# Fitting a helical minibinder to a Microbacteriaceae heme-degrading domain

A helical surface that mixes small nonpolar side chains with exposed charges poses an awkward chemical problem. Alanines offer little to grip, while carboxylates are costly to shield from water unless they receive a polar partner. That was the situation on this target, a heme-degrading domain-containing protein from Microbacteriaceae, where the site combined a helix near the N-terminus with another near the C-terminus.

Target sequence: MSAAVATPELLAATIAEERSLVFPSFTHADGRRLGQRITDLAEEREHPVAIVVRRGDQVVFHAGLAGSSAENDDWARRKAAAVRRHDRASLALRFEDDLGGGGGFAWLDPVEFAISGGSVPIRLADGLLVGTATVSGLPDSDDHALVVEAILAHLA

Starting binder, 67 residues: MSEEEKKKIEKEEKKYESVLNMLRRHKLRLDKGGAPEEGREEVEEILENFEKKYEEWKKEMKEKEKE

The predicted pose of the binder on its target:
């Protein structure tokens, strides 16, 4: 399925999901383990993706799987920048923009930001954004879903 | 009902089914991942409300078919 059609219901579900993704802490080791978990799922499913986990602005994990390229790394960077700037999953930003008629983020430099699903905030209990987990290479809602699945397994 | 109207209804039905599928995947992901009960319940309510919306839409389309 290509990019999911934005609806109020899908946006609401995405927001509710994000509230469930609370980390007790986020060390370098956590980031590395999360990145590996995403990679293992993607490899098992033969997904041609780039995977990037940032702690703050530091890349603490990167994997480029077969079928991905530097273009995917660039998308991942731009998606994560959007999350860091707007404090919301990049899929939620895309749904919000689409529901508002589009173009609401046209003021953002497209060289530095991308409003497309696949980057998810990593938050501590007090809501502090301490990192991002990002996948690039699938339809944007599938990129997002893969990251969330891995986060939930990590926190289990 | 004209052939053009039937095609529009079929297209709209596919849109409903797509959203429903995505909401079900969302719920399944949270359930299998052991997400906190509050988040799982919130997504369940969204899914149930959308299912009701779709059933009401289907009923309306059946009423139009009789015209």
């Amino acid at each position: 399925m290509s990019a999911a059609v934005a609806t109020p219901e899908l946006l609401a579900a995405t927001i509710a999901e994000e509230r469930s993704l609370v980390f007790p802490s986020f060390t370098h080791a956590d980031g590395r383990r999360l990145g590996q978990r995403i990679t293992d799922l993607a490899e098992e499913r033969e997904h041609p993706v780039a995977i990037v986990v940032r702690r703050g602005d530091q890349v603490v994990f990167h994997a480029g799987l077969a079928g991905s390229s530097a273009e995917n790394d660039d998308w991942a960077r731009r998606k994560a920048a959007a999350v860091r700037r707007h404090d919301r999953a990049s899929l939620a930003l895309r749904f919000e923009d689409d529901l508002g008629g589009g173009g609401g983020f046209a003021w953002l430099d497209p060289v530095e930001f991308a409003i497309s699903g696949g980057s998810v905030p990593i938050r501590l209990a007090d809501g502090l954004l301490v990192g991002t987990a990002t996948v690039s290479g699938l339809p944007d809602s599938d990129d997002h879903a893969l990251v969330v699945e891995a986060i939930l397994a990590h926190l289990a | 009902m004209s052939e053009e109207e039937k095609k529009k209804i079929e297209k709209e039905e596919k849109k409903y089914e797509s959203v429903l599928n995505m909401l079900r995947r969302h719920k399944l992901r949270l359930d299998k991942g052991g997400a906190p009960e509050e988040g799982r319940e919130e997504v369940e309510e969204i899914l149930e409300n959308f299912e009701k919306k779709y059933e009401e839409w289907k009923k309306e389309m059946k009423e139009k078919e009789k015209e």

All structures and binding outcomes described here came from computational prediction, not from measurement.

The binder presented two helices joined by a loop. Its first helix lay against the target's Leu10, Ala13 and Glu17 and reached over to the C-terminal helix, while its second ran along the target's Glu9, Ala12 and Ala16. Every mutation below was made in the binder, and each mutant was built on and compared with the baseline, meaning the best design up to that point.

## Asn21Ser, Arg25Ala and Phe50Met

This triple mutant was inferior by the score and was dropped. On the binder's first helix, Arg25 had formed a salt bridge with the target's Asp142, which alanine could not replace. Position 21 had no consistent contact as either residue, and Met50, on the second helix, rested against the target's Glu9 as phenylalanine had. The missing charge pair was the likeliest cause, although this mutant did not isolate it.

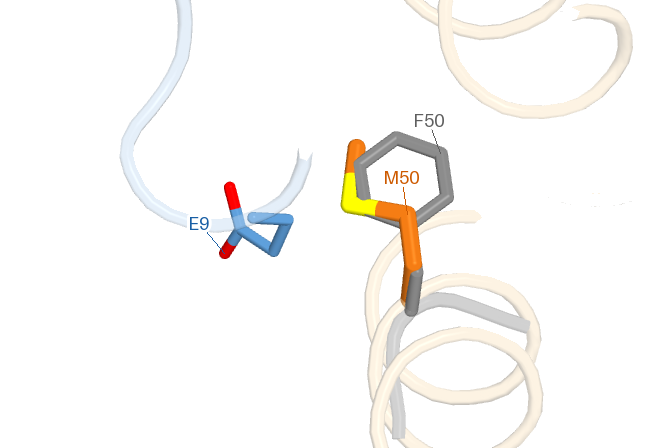
Phe50Met beside the target's Glu9, with the old side chain in gray, the new one in orange and target residues in blue. Here and below, any dashes link polar atoms that lie close in one sampled model; the discussion ignores those that don't recur across predictions.

## Met22Ile

The modelled interaction got weaker with Met22Ile, so methionine stayed. Both side chains reached from the first helix to the target's Leu10. Elsewhere, the binder's Leu30 gained contact with the target's Leu152, but the bridge from binder Arg25 to target Asp142 disappeared. Swapping a flexible chain for a stiffer, β-branched one may have shifted how the helix sat.

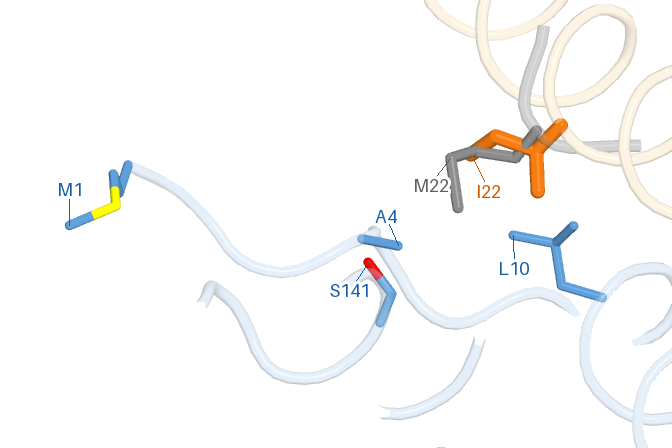
Met22Ile with the target's Met1, Ala4, Leu10 and Ser141.

## Ser18His

Ser18His left the score essentially unchanged and was not kept. Serine, on the first helix, had no lasting partner, whereas histidine reached the target's Ala4 and Val5. Those residues lay in the N-terminal loop, where an added contact may have been too exposed or mobile to matter.

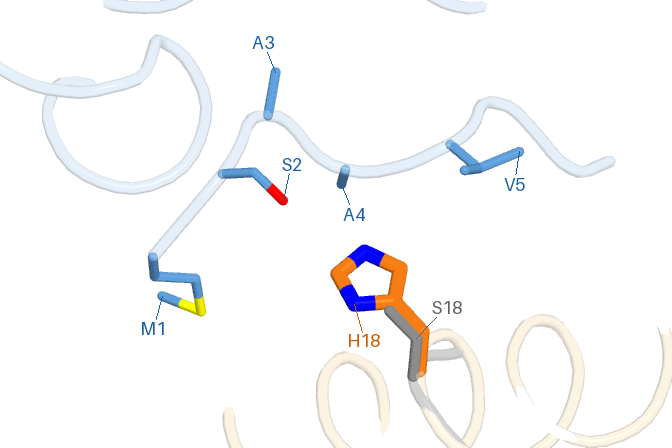
Ser18His alongside target residues Met1 through Val5.

## Ile46Val

Ile46Val was predicted to destabilize the complex greatly and was discarded. From the second helix, isoleucine had covered the target's Glu9, Ala12 and Ala13, but valine touched only Glu9. The two differ by just one methylene group. Because alanines barely project from a helix, the binder probably had to supply the reach here, and valine fell short.

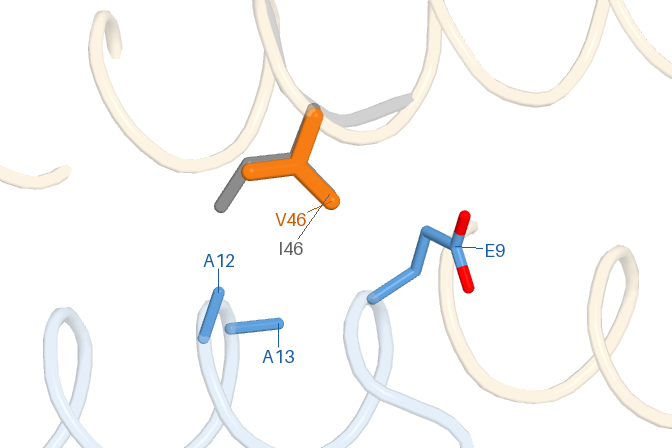
Ile46Val facing the target's Glu9, Ala12 and Ala13.

## Val19Ile

With Val19Ile the modelled interaction weakened, and the baseline stood. Valine on the first helix had nestled against the target's Leu10, while isoleucine met the target's Thr7 instead. The change of partner suggested that the longer side chain did not fit comfortably in the same space.

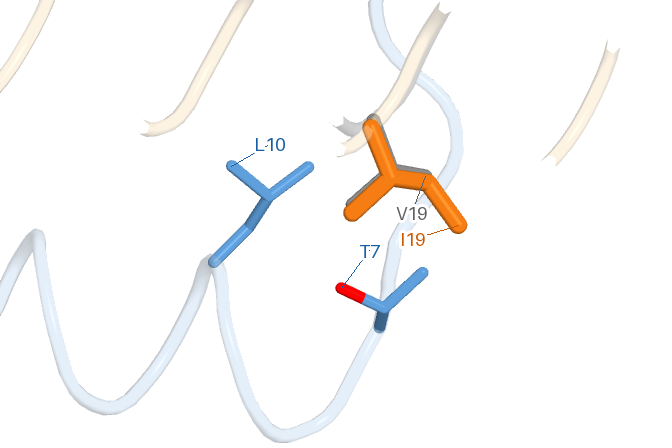
Val19Ile near the target's Thr7 and Leu10.

## Gly39Val

Gly39Val was superior by the score and became the new baseline. Glycine, early in the second helix, had only grazed the target's Ser20, whereas valine packed against it. A compact nonpolar side chain plausibly filled space that glycine had left empty. Replacing a very flexible residue may also have steadied this end of the helix.

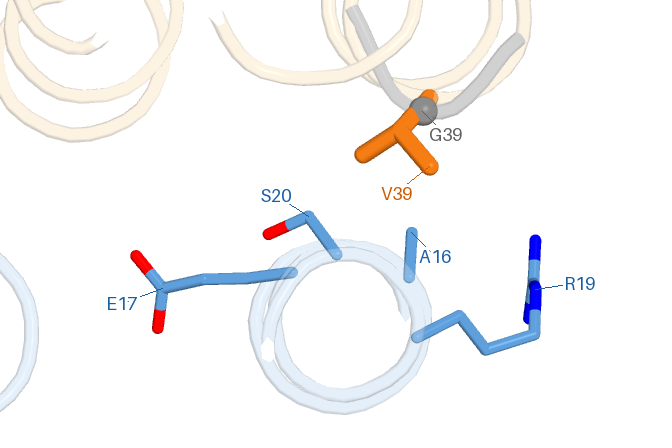
Gly39Val with the target's Ala16, Glu17, Arg19 and Ser20.

## Lys15Thr, Arg29Asn and Ala35Ser

These mutations together were far inferior by the score and were rejected. The mutant could not be placed reliably on the target, so only its former contacts could be interpreted. Arg29, on the first helix, had paired with the target's Glu17 while lying along the target's Ala145, Val148 and Glu149. Asparagine had neither that length nor that charge, making it the main suspect. By comparison, binder Lys15 had merely brushed target Val5, and Ala35 in the binder's loop had skimmed target Ser20 and Leu152.

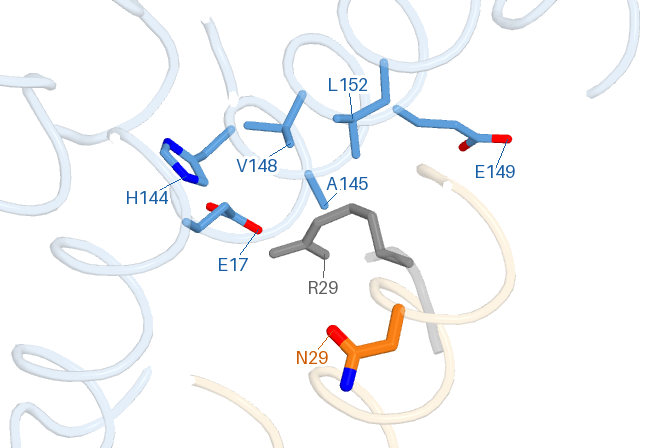
Arg29Asn, overlaid on the earlier design's pose, with target residues including Glu17, Ala145, Val148 and Glu149.

## Lys15Met, Leu23Lys and Pro36Phe

This combination was predicted to be strongly destabilizing and was set aside. No dependable binding arrangement emerged. Leu23, on the first helix, had sat against the target's Glu9 and Leu10, and Pro36, in the loop, against the target's Ser20. Lys15 had only faint contact with the target's Val5. Lysine at 23 could have forced a charge into a packed region, and losing proline could have reshaped the loop, but the effects could not be separated.

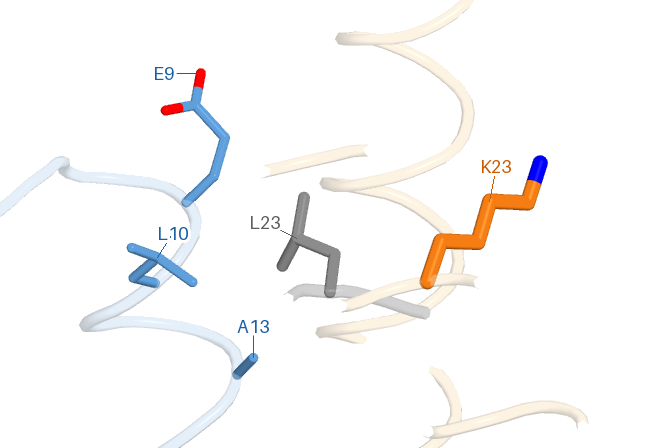
Leu23Lys, superimposed on the earlier design's pose, with the target's Glu9, Leu10 and Ala13.

## Val19Ala

Val19Ala made no appreciable difference to the score, and valine was retained. In this baseline, valine touched both Thr7 and Leu10 of the target, and alanine kept only Leu10. Read together with the isoleucine result, this suggested that the position tolerated trimming better than extra bulk.

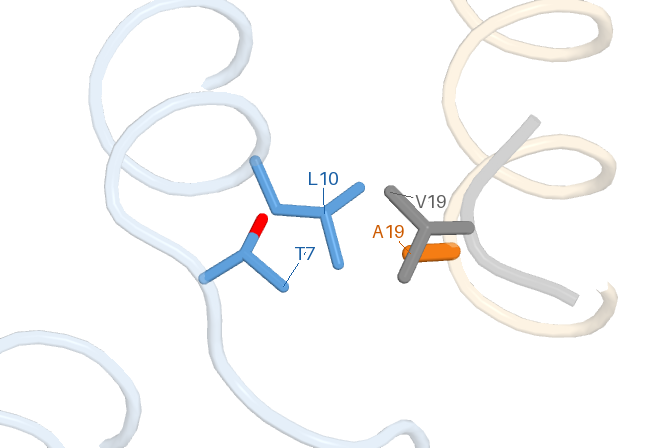
Val19Ala next to the target's Thr7 and Leu10.

## Arg25Ile

The modelled interaction became weaker with Arg25Ile, which was not carried forward. Arginine's salt bridge to the target's Asp142 was gone, and isoleucine found no stable contact in its place. This single mutation supported the earlier suspicion about Arg25Ala: the position seemed to need a long, positive side chain to reach the carboxylate.

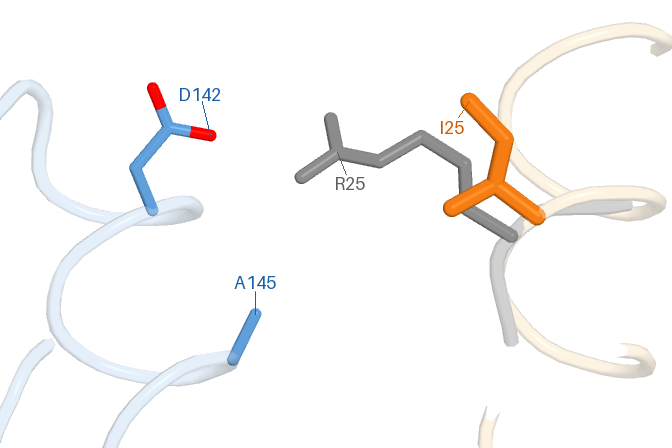
Arg25Ile opposite the target's Asp142 and Ala145.

## Arg29Ile, Ala35Tyr and Ile46Arg

By the score, this mutant was greatly inferior, and the baseline was unchanged. Its position on the target was too uncertain to assign contacts. It gave up both Arg29, the partner of the target's Glu17, and Ile46, which had covered the target's Ala12 and Ala13. A nonpolar residue now stood where a charge had been paired, and a charge stood where nonpolar surfaces had met. Either could have been damaging, as could a bulky tyrosine at the lightly touching loop position 35.

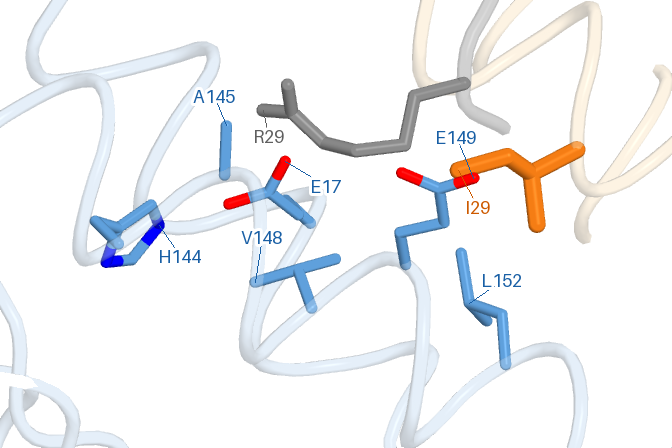
Arg29Ile amid the target's Glu17, His144, Ala145, Val148, Glu149 and Leu152.

## Lys8Ala, His26Leu and Glu48Lys

This set was predicted to stabilize the complex, and all three mutations joined Gly39Val in the baseline. On the first helix, His26 had contacted the target's Ala13 and Thr14 and hydrogen-bonded to its Glu17. Leucine gave up that bond and packed against Ala13 and Glu17. Nonpolar packing may have been the better trade, since the glutamate still had the binder's Arg29 as a partner.

Positions 8 and 48 had no regular target contact before or after. They could still have influenced helix stability or overall charge, so the gain could not be assigned to Leu26 alone.

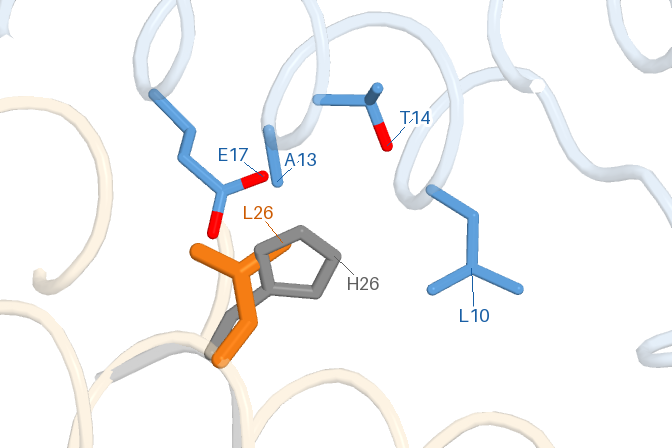
His26Leu with the target's Leu10, Ala13, Thr14 and Glu17.

## Val19Ala on the updated baseline

Repeated in this background, Val19Ala scored about level with the baseline and again was not adopted. Valine had contacted the target's Thr7 and Leu10, while alanine now only brushed Thr7. Losing Leu10 thus carried no evident cost, so that loss alone probably did not explain the earlier isoleucine result. Crowding remained the more consistent reading.

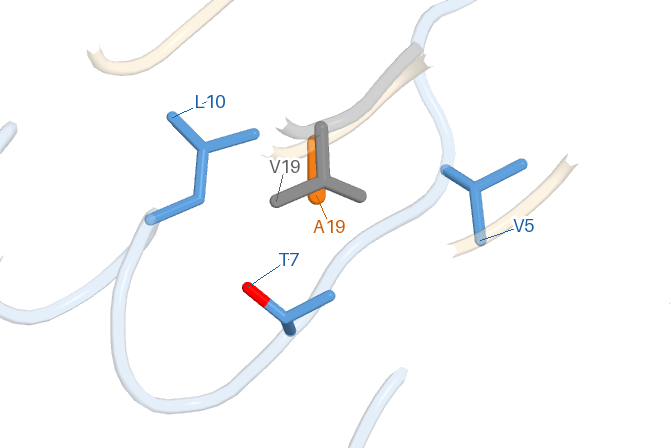
Val19Ala with the target's Val5, Thr7 and Leu10.

## Leu23Gln, Arg29His and Ile46Ala

The modelled interaction got much weaker, and this mutant was abandoned. The prediction did not settle on a trustworthy complex. Glutamine introduced polarity where Leu23 had met the target's Glu9 and Leu10. Histidine was shorter than Arg29 and usually uncharged, a poor substitute opposite the target's Glu17. Alanine at 46 was smaller even than the valine that had fared badly. Any of these could have contributed.

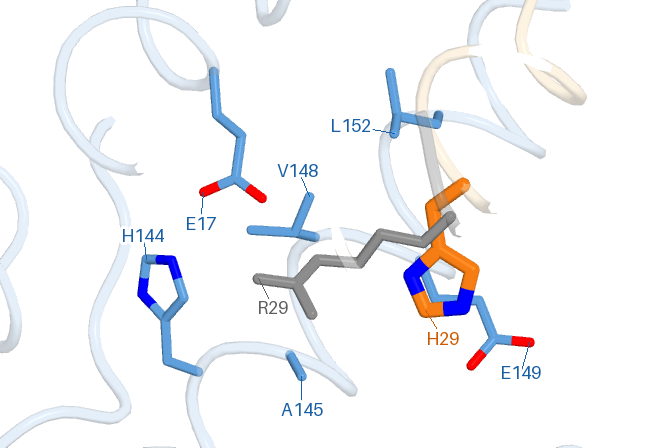
Arg29His shown with target residues including Glu17, Ala145 and Val148.

## Glu44Ala

Glu44Ala was effectively neutral by the score, so glutamate remained. Neither residue at this second-helix position made sustained contact with the target. Removing a charge away from the interface apparently mattered little.

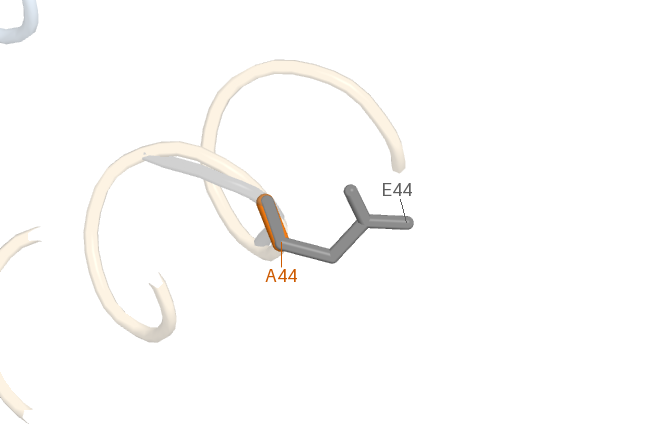
Glu44Ala, with no target residue close enough to be drawn.

## Lys15Gln, Gly33Pro and Ile46Phe

Together these mutations were predicted to destabilize the complex, and none was kept. Phe46 still covered the target's Ala12 and Ala13 but lost its Glu9. Gln15 picked up the target's Val5. Gly33, at the end of the first helix, had lightly touched the target's Leu152 and Ala156, and proline grazed only Ala156.

Other contacts moved too. The binder's Val19, Val43 and Phe50 gained the target's Val5, Ala13 and Thr7, respectively, while binder Leu30 lost target Glu17 and binder Glu42 lost target Ala16. The bulky ring or the helix-disrupting proline may have reseated the binder less favorably.

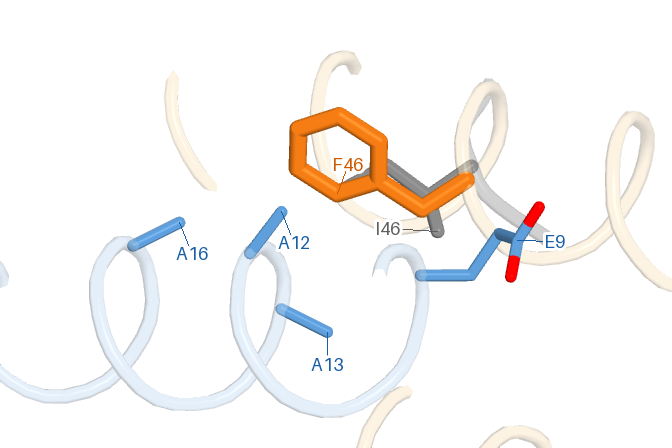
Ile46Phe against the target's Glu9, Ala12, Ala13 and Ala16.

## Lys15Asp

The score held roughly steady with Lys15Asp, and the baseline was kept. Lysine had no persistent contact in this background, while aspartate touched the target's Val5. As with Ser18His, reaching the target's N-terminal loop brought no clear predicted benefit. Tolerance of a charge reversal also suggested that position 15 had not driven the earlier losses.

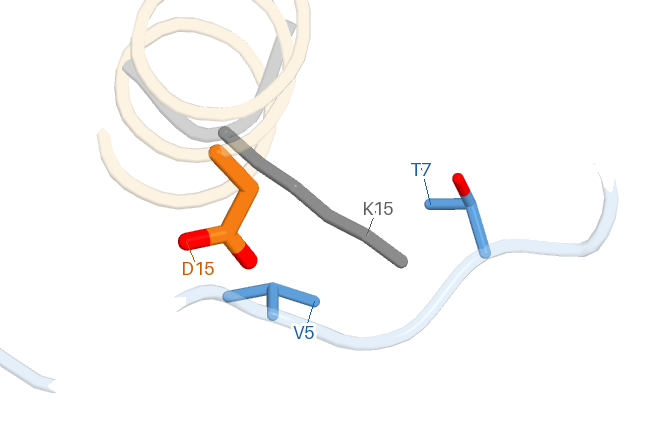
Lys15Asp beside the target's Val5 and Thr7.

## What this target wants from a binder

The best design carried Lys8Ala, His26Leu, Gly39Val and Glu48Lys. It was far superior to the starting binder by the score, and its interface was predicted with confidence.

Final binder: MSEEEKKAIEKEEKKYESVLNMLRRLKLRLDKGGAPEEVREEVEEILKNFEKKYEEWKKEMKEKEKE

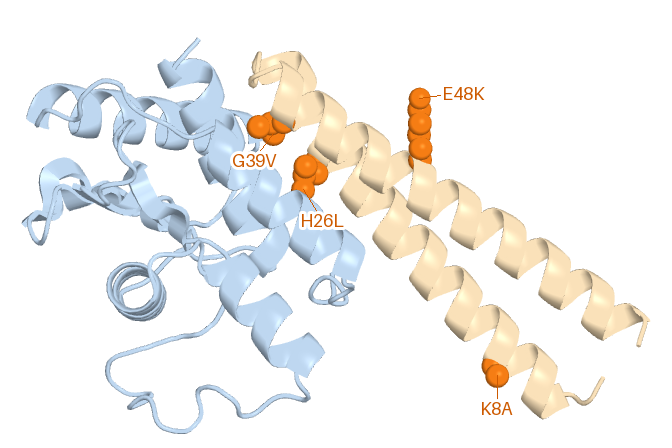
The final complex, with the target in pale blue, the binder in pale orange and side chains that differ from the start as orange spheres.

The predictions favored close nonpolar packing along the target's N-terminal helix. The clearest preference was for isoleucine at binder position 46, over the target's Glu9, Ala12 and Ala13. Flexible Met22 and Leu23 covered the target's Leu10, with room for valine or alanine at binder position 19. Valine at 39 was preferred to glycine and finished against the target's Ala16 and Ser20. Leucine at 26 fitted over the target's Ala13 and Glu17, though it was only tested alongside other mutations.

Around that packing, the favored design paired the target's charges. Binder Arg25 met target Asp142, a pairing supported by a single mutation. Binder Arg29 met target Glu17 and lay on target Ala145 and Val148, and every mutant lacking it fared much worse, although each had other changes. The bridges from binder Glu42 to target Arg19 and from binder Lys53 to target Glu9 were present but untested.

The predictions argued against shortening Ile46, enlarging Val19, putting a β-branched residue at 22 or removing Arg25. More tentatively, they disfavored replacing Arg29, making position 23 polar, or putting a charged or aromatic residue at 46. Extra contacts with the target's N-terminal loop offered little predicted return.